Client: The target is a ParB/Sulfiredoxin domain-containing protein from Actinomycetes, with this sequence: MTWEELVAANPEVIRRTLPLVPWRIELLWRLDLPVRRVAVRELEWLFDLPLWQRDGVRFQVSPRQVRTNPERFPDHYRRVMESDLEYPIHLVEHNGRLVVLDGFHRLLKASVLGLAEIDAMVLSQADLRSVCADGR

My starting minibinder is: MDEVLLEYFAGGNIPKEELVKKIMEIDGLSEEEAVAVYNEIMAIFDDNPGFGIFFASESDNPKARKQKRIYRRFLRYAAVIFKERR

In silico complex, binder last:
């Protein structure tokens, strides 16, 4: 199994929107990047991505569906609202737009709470390369 | 460990009920406790849809250490489930 094969298993809309590279979560949190305030509305277009599983099947549920219909997705909504906004999300510039690497639950929580801005660390492409696993 | 992760992402879907049952069996938990563990596991995958790779055992960050512990529990449960499917 190659990384390319794993990437190809994602829906087309996800593949063209998010940088599907093998970044490591522990390296991401070790980056010493400034925390910035980022407008939630600038990121809300990402809520249409079918990111989340339903009944064990991946890529079935979007953040917008959860925000709009919390009673239909009570497990997802609970996990969103249990996330901790104390921790900044991680964004990267990808194809000329800001996208989320880590923190979709926190971003959606901020939106549900009506917050205008969220704390974020914004990675450059060089930063993103620095947090990728060399061994694949 | 990478083999279990690769099998999961290659379409080895695990329904909620199957994972909860396996958590109860392996760790001797009540259904309510096992559902709480299930939700912790799903929070990691839902929050990281680009699915960052959890390789390092030597993170100093408390959030990353917690995520790694939960992730390793998932790999244990998934390994058993996949073995039972043959």
């Amino acid at each position: 199994m190659t990384w390319e094969e794993l990437v190809a298993a994602n829906p087309e809309v996800i593949r063209r929107t998010l940088p599907l590279v093998p970044w490591r979560i522990e390296l991401l949190w070790r980056l010493d990047l400034p925390v910035r305030r980022v407008a939630v509305r600038e990121l809300e277009w990402l809520f249409d991505l079918p990111l989340w599983q339903r009944d064990g099947v991946r890529f079935q549920v979007s953040p917008r569906q959860v925000r709009t219909n919390p009673e239909r997705f009570p497990d997802h909504y609970r996990r969103v609202m249990e996330s901790d906004l104390e921790y900044p999300i991680h964004l990267v510039e990808h194809n000329g737009r800001l996208v989320v690497l880590d923190g979709f639950h926190r971003l959606l929580k901020a939106s549900v709470l009506g917050l205008a801005e969220i704390d974020a660390m914004v990675l450059s492409q060089a930063d993103l390369r620095s947090v990728c696993a060399d061994g694949r | 460990m990478d083999e279990v992760l690769l099998e999961y992402f290659a379409g080895g879907n695990i329904p909620k009920e199957e994972l909860v049952k396996k958590i109860m069996e392996i760790d001797g938990l009540s259904e309510e406790e096992a559902v709480a563990v299930y939700n912790e596991i799903m929070a990691i995958f839902d929050d990281n849809p680009g699915f960052g790779i959890f390789f390092a055992s030597e993170s100093d960050n408390p959030k990353a250490r917690k995520q790694k512990r939960i992730y390793r529990r998932f790999l244990r449960y998934a390994a058993v489930i996949f073995k039972e499917r043959r």

Where does it sit?

Consultant: It spans the target's first helix around Trp3 and Leu6, the stretch from Pro22 to Trp29, and a patch containing Arg79 and Asp102 through Arg106. All structures and effects here are computed by a prediction model, not measured. Each variant is compared with the reference, the best binder so far.

Client: I'm curious whether F54N+N61L holds the target more firmly than the starting design.

Consultant: No, about as firmly, by prediction. The binder's loop residue Phe54 packs on target Ile25, whereas Asn54 lies against target Arg24. Leu61 touches target Trp29 just as Asn61 does. Neither mutation is kept.

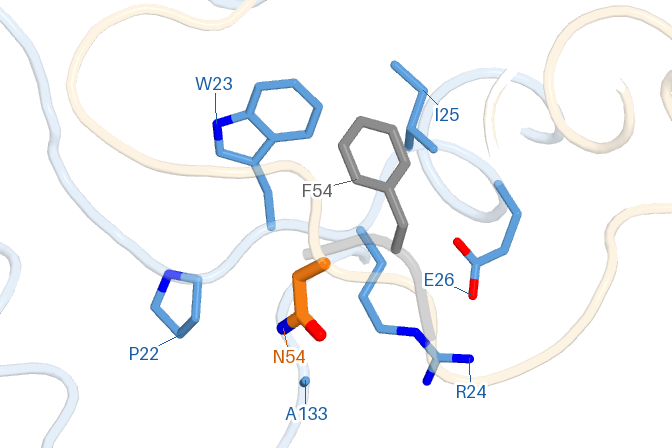
F54N near target Arg24, Ile25 and Glu26, with the old side chain gray, the new one orange and target residues blue. Only one of the repeated predictions is pictured each time, with dashes for its possible hydrogen bonds; a bond that most other predictions lack is treated as absent in the text.

Client: Does D47E+A64L outperform the reference?

Consultant: Yes, it is predicted to. In binder helix 3, Glu47 keeps Asp47's salt bridge to target Arg106 and hydrogen bonds to the backbone of Phe104 and His105, adding bonds to Gly103. In helix 4, Leu64 extends alanine's contact with target Glu26 to Trp29. Either longer side chain may help, and both enter the reference.

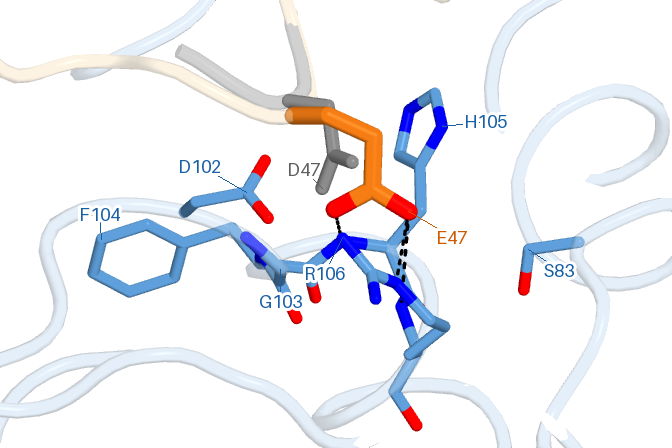
D47E beside the target segment from Asp102 to Arg106.

Client: Does N39L+F54V reduce affinity?

Consultant: Yes, sharply in the prediction, which finds no reliable binding arrangement. Leucine cannot make the hydrogen bond from binder Asn39 to target Arg79. Valine shrinks Phe54, which in this reference rests on target Trp3 and Pro22. Either loss could be responsible.

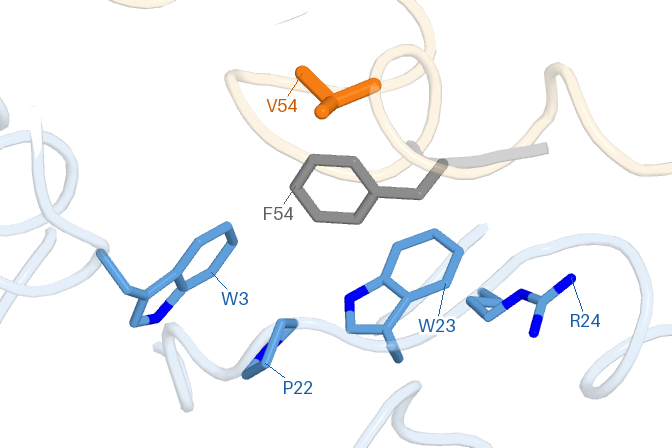
F54V with target Trp3, Pro22, Trp23 and Arg24.

Client: True or false: with A10K+L64R, the binder no longer binds as well.

Consultant: True, predicted binding is far weaker, and the binder's placement is uncertain. Its Ala10 packs on target Met1, and its Leu64 on Glu26 and Trp29. Long, charged side chains may suit these packing positions poorly.

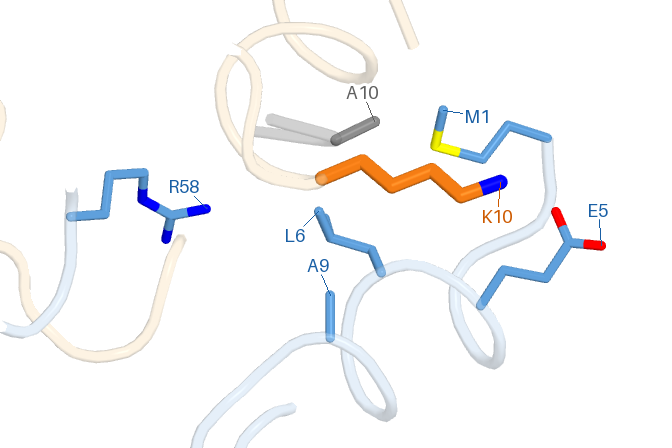
A10K near target Met1, Glu5 and Leu6.

Client: Would A43R+E47F give a firmer hold?

Consultant: No, a much looser one is expected, with no trustworthy model of the complex. Phenylalanine cannot reproduce the salt bridge or side-chain hydrogen bonds of binder Glu47. Ala43 only grazes target Arg79 and His105, so arginine there could also bring crowding and repulsion.

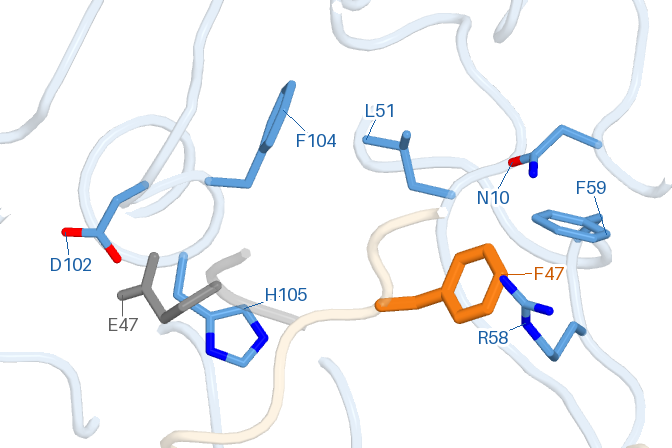
E47F laid onto the earlier design's pose, with target Asp102, Phe104 and His105.

Client: Does N48S+K63R bind better than the reference?

Consultant: Yes, the model favors it. In the binder loop after helix 3, Ser48 keeps Asn48's contact with target Trp23 and turns simple packing against Asp102 into a hydrogen bond. Arg63 lies on target Tyr87 as lysine does. The new bond is a plausible cause, though not isolated. Both mutations carry forward.

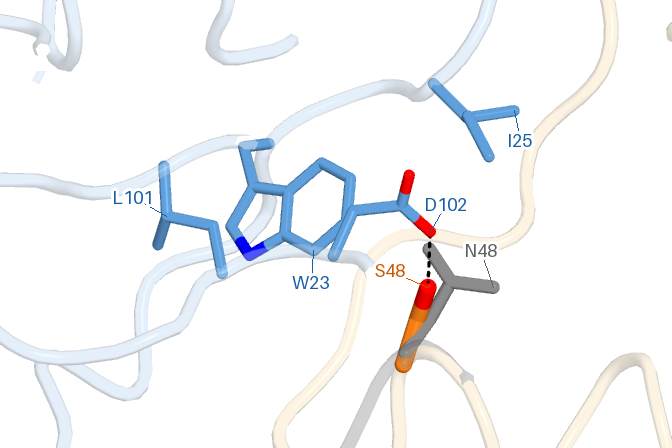
N48S with target Trp23 and Asp102.

Client: Does M42Q+A56H cost any affinity?

Consultant: Yes, predicted affinity falls. In binder helix 3, Met42 packs on target Gln53 and Arg79, while the more polar Gln42 keeps only Arg79. His56 touches target Glu26 but lacks Ala56's backbone hydrogen bond to it. Both losses may contribute.

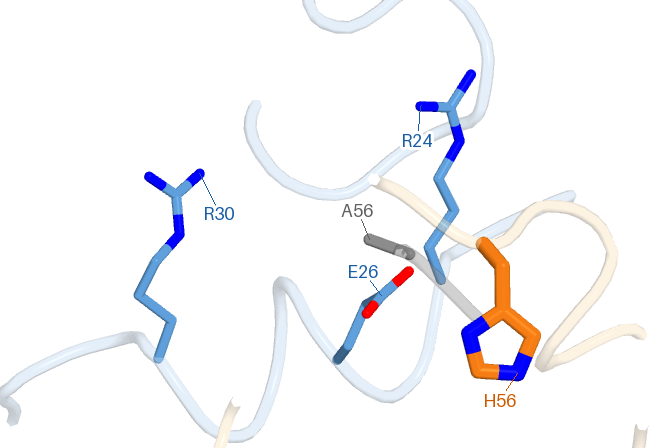
A56H near target Arg24, Glu26 and Arg30.

Client: True or false: G52P+F55R binds less well than the reference.

Consultant: False, it is predicted to bind better. In the binder's strand, Pro52 gives up glycine's backbone hydrogen bond to target Ile25 but packs on Trp23 and Ile25. Phe55 leans on target Ile25, whereas Arg55 lies along Arg24 and bonds through its backbone to Glu26. Binder Phe51 also gains target Val7 and Val21. Proline's rigidity may help seat the strand. This becomes the reference.

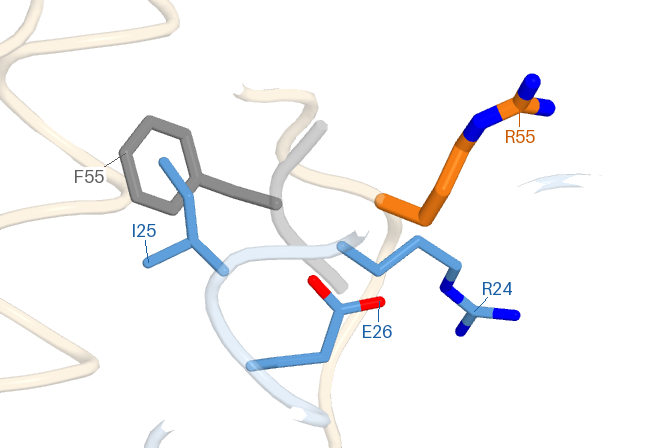
F55R alongside target Arg24, Ile25 and Glu26.

Client: I'd like to know whether L6K+L64M tightens the grip.

Consultant: Yes, the computed grip is firmer. In binder helix 1, Leu6 touches target Met1, while Lys6 packs on target Trp3 and Leu6, presumably through its hydrocarbon stem. Met64 keeps leucine's contacts with target Glu26 and Trp29. Nearby, binder Asp60 gains a salt bridge to target Arg30, so part of the benefit may be indirect. Both mutations stay.

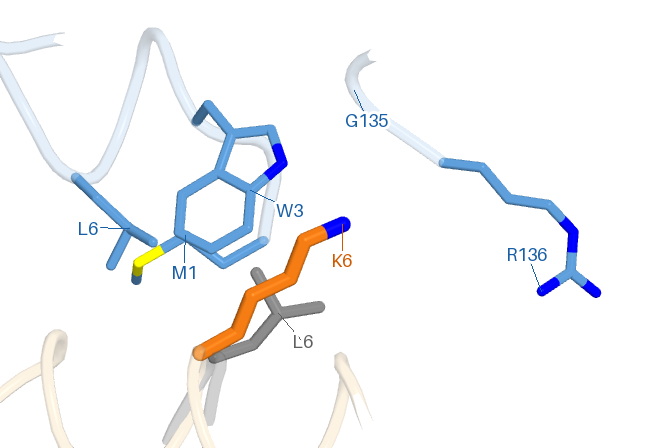
L6K near target Met1, Trp3 and Leu6.

Client: Does M42Q+E47M outperform that reference?

Consultant: No, it is predicted to fall far short, with no dependable docking. Gln42 changes a binder residue that packs on target Arg79. Met47 has length but lacks the carboxylate that engages the target's backbone and Arg106. M42Q's earlier pairing does less damage, which points tentatively to position 47.

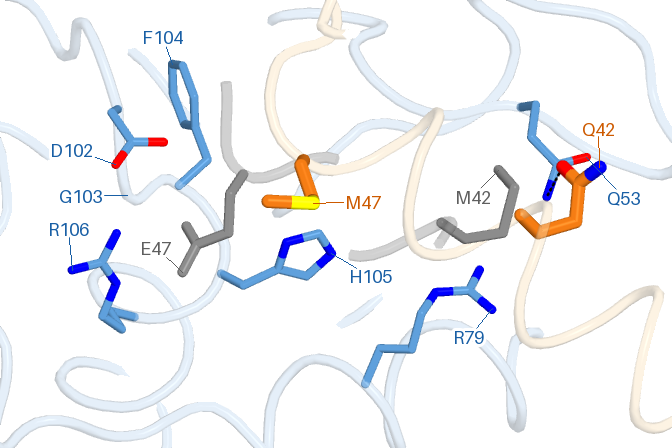
E47M and M42Q with target Gln53, Arg79 and Asp102 through Arg106.

Client: Does E47M+G50A lower affinity?

Consultant: Yes, greatly, according to the model. Met47 holds no stable contact with the target, and the binder shifts, with its Lys6 leaving target Trp3 and Leu6. Ala50, like the loop glycine it replaces, only brushes target Leu20. Losing Glu47's bonds seems the likelier cause, though alanine could also restrict the loop.

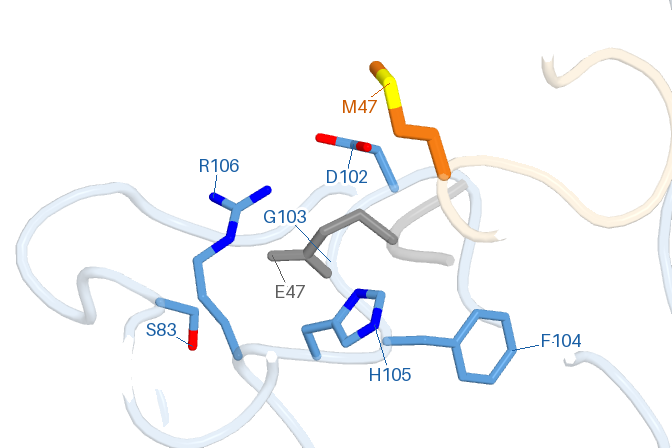
E47M beside target Gly103, Phe104, His105 and Arg106.

Client: True or false: E47N+F51W weakens binding.

Consultant: True, and the predicted drop is large. Asn47 retains hydrogen bonds to the target backbone, but being neutral, it has no salt bridge to Arg106. Binder Phe51 packs on target Trp3, Leu6, Val7, Leu20, Val21 and Pro22, and pairs with the backbone of Val21 and Trp23. Trp51 keeps only Trp3, Leu6 and Val7, so its larger ring may displace the strand.

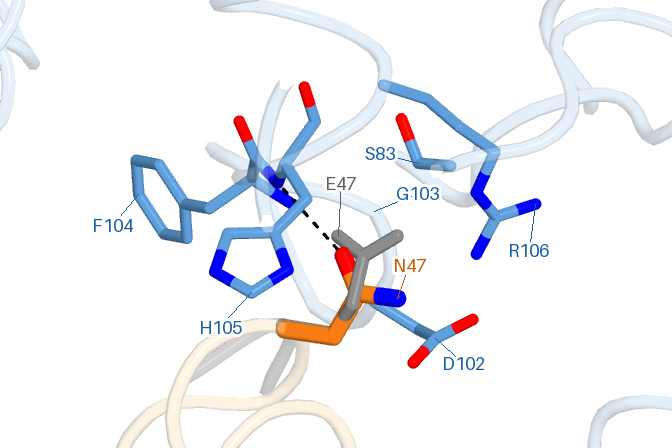
E47N with target Asp102 through Arg106.

Client: Might I14N+E47Q hold the target more firmly?

Consultant: No, far less firmly by prediction, and no convincing complex emerges. The binder's loop residue Ile14 hardly reaches target Gly56. Glutamine nearly matches Glu47's shape without its charge, which suggests the charge matters, although an effect of Asn14 on the binder's fold cannot be excluded.

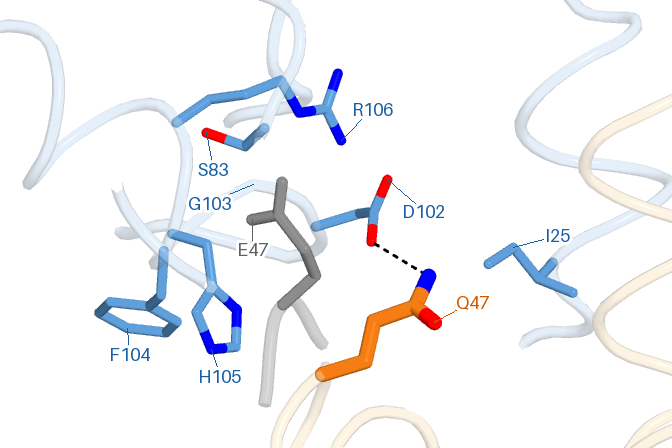
E47Q near target Gly103, Phe104, His105 and Arg106.

Client: Does K6M+F54D beat the reference?

Consultant: No, it underperforms in the prediction. Binder Met6 keeps target Leu6 but trades Trp3 for Met1. Asp54 loses Phe54's packing on target Ile25 and Glu26 and puts a negative charge beside that glutamate. Since neutral Asn54 appears tolerated in an earlier pairing, repulsion is a reasonable suspect.

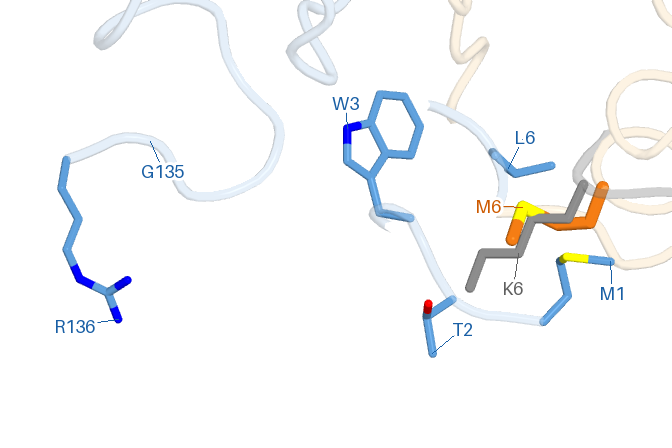
K6M with target Met1, Trp3 and Leu6.

Client: Does F9T+F51I reduce affinity?

Consultant: Yes, the modelled loss is severe. Binder Thr9 keeps the backbone hydrogen bond to target Arg58 but loses Phe9's packing on Trp3 and Leu6. Ile51 touches only those two target residues, and its backbone no longer pairs with the target's. The smaller side chains probably leave this hydrophobic patch underfilled.

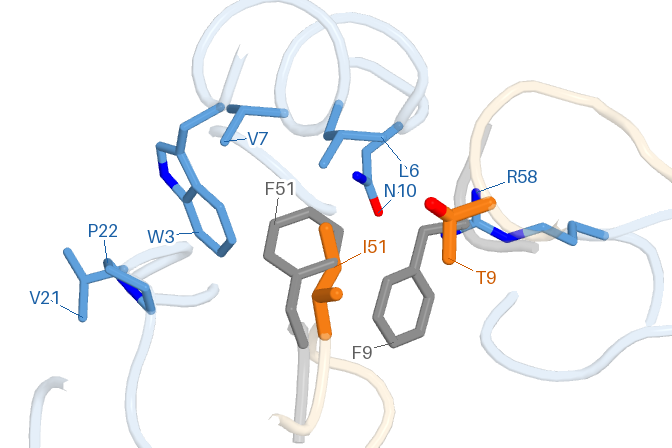
F51I and F9T around target Trp3, Leu6, Val7, Val21 and Pro22.

Client: True or false: Y38H+Q67N binds less well than the reference.

Consultant: True, as predicted, though the contacts at these positions explain little. Binder residue 38 only skims target Arg79 either way, and Asn67 packs on target Trp29 as Gln67 does. Elsewhere, binder Asp60 loses its salt bridge to target Arg30, which may contribute.

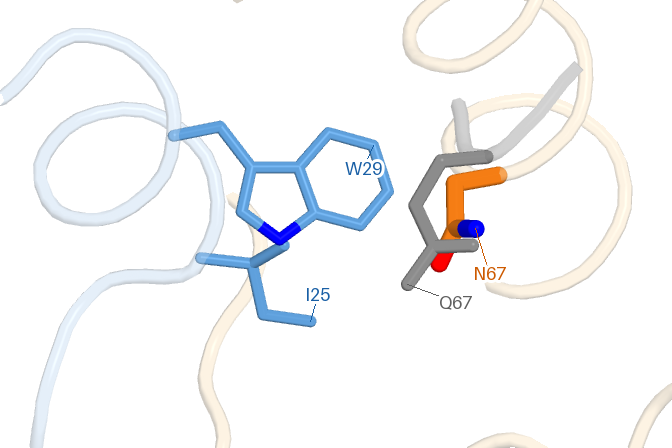
Q67N near target Ile25 and Trp29.

Client: I wonder whether P49F+R63Y makes for firmer binding.

Consultant: No, predicted binding is much weaker. Binder Pro49 sits on target Leu18 and Phe104, and Phe49 additionally reaches target Ile14, Leu20, Leu51 and Phe59. Tyr63 keeps arginine's packing on target Trp29 and Tyr87. However, binder Phe51 loses its backbone bonds to target Val21 and Trp23, so the added packing may come at the expense of strand pairing.

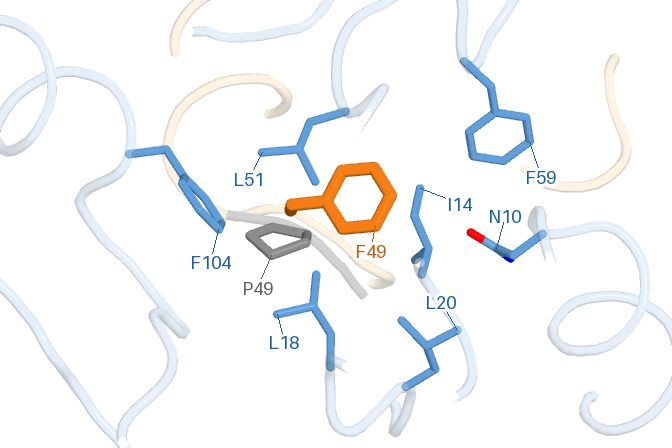
P49F among target Ile14, Leu18, Leu20, Leu51, Phe59 and Phe104.

Client: Does E47M+D60N outperform the reference?

Consultant: No, it is expected to do far worse. Met47 merely grazes target Asp102, with none of Glu47's bonds, and Asn60 loses Asp60's salt bridge to target Arg30. The binder shifts, apparently loosened by losing acidic partners for the two arginines.

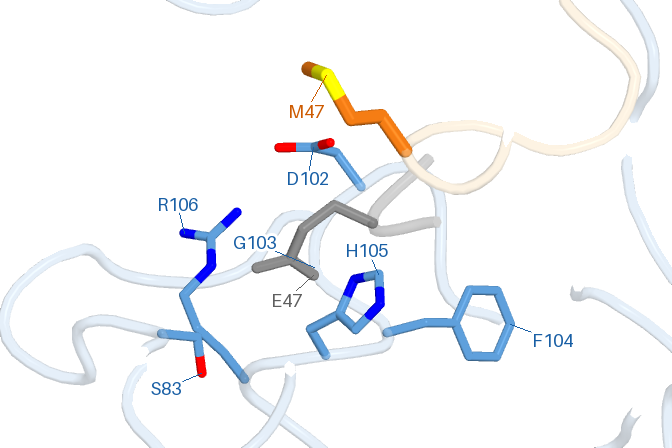
E47M with the target segment from Asp102 to Arg106.

Client: Which design is best overall?

Consultant: The reference carrying L6K+D47E+N48S+G52P+F55R+K63R+A64M. It is predicted to bind far better than the start, with a confidently modelled interface. Its sequence is: MDEVLKEYFAGGNIPKEELVKKIMEIDGLSEEEAVAVYNEIMAIFDESPGFPIFRASESDNPRMRKQKRIYRRFLRYAAVIFKERR

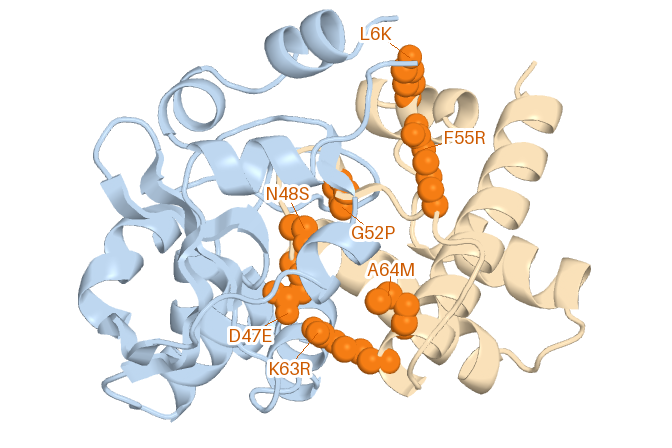
The final complex, with the target pale blue, the binder pale orange and side chains that differ from the start as orange spheres.

Client: So what does this target want from a binder?

Consultant: The predictions favor glutamate at binder position 47, bonding to the backbone of target Gly103 through His105 and pairing with Arg106, despite nearby Asp102. Every variant with a neutral residue there fares far worse, though each carries another mutation. Around it, binder Ser48 bonds to target Asp102, and binder Asn39 and Asp46 engage target Arg79.

They also favor a strand, through binder Phe51, Pro52 and Ile53, that pairs with the target backbone from Val21 to Ile25. Phenylalanines at 9 and 51 cover target Trp3 and Leu6, joined by the stem of binder Lys6. Methionine or leucine at 64 suits target Trp29, and an acid at 60 suits target Arg30.

The predictions argue against removing the charge at 47, resizing Phe51, adding bulk at 49, placing an acid at 54 beside target Glu26, or putting positive charges at 10 and 64. Because the mutations come in pairs, each of these preferences remains an inference.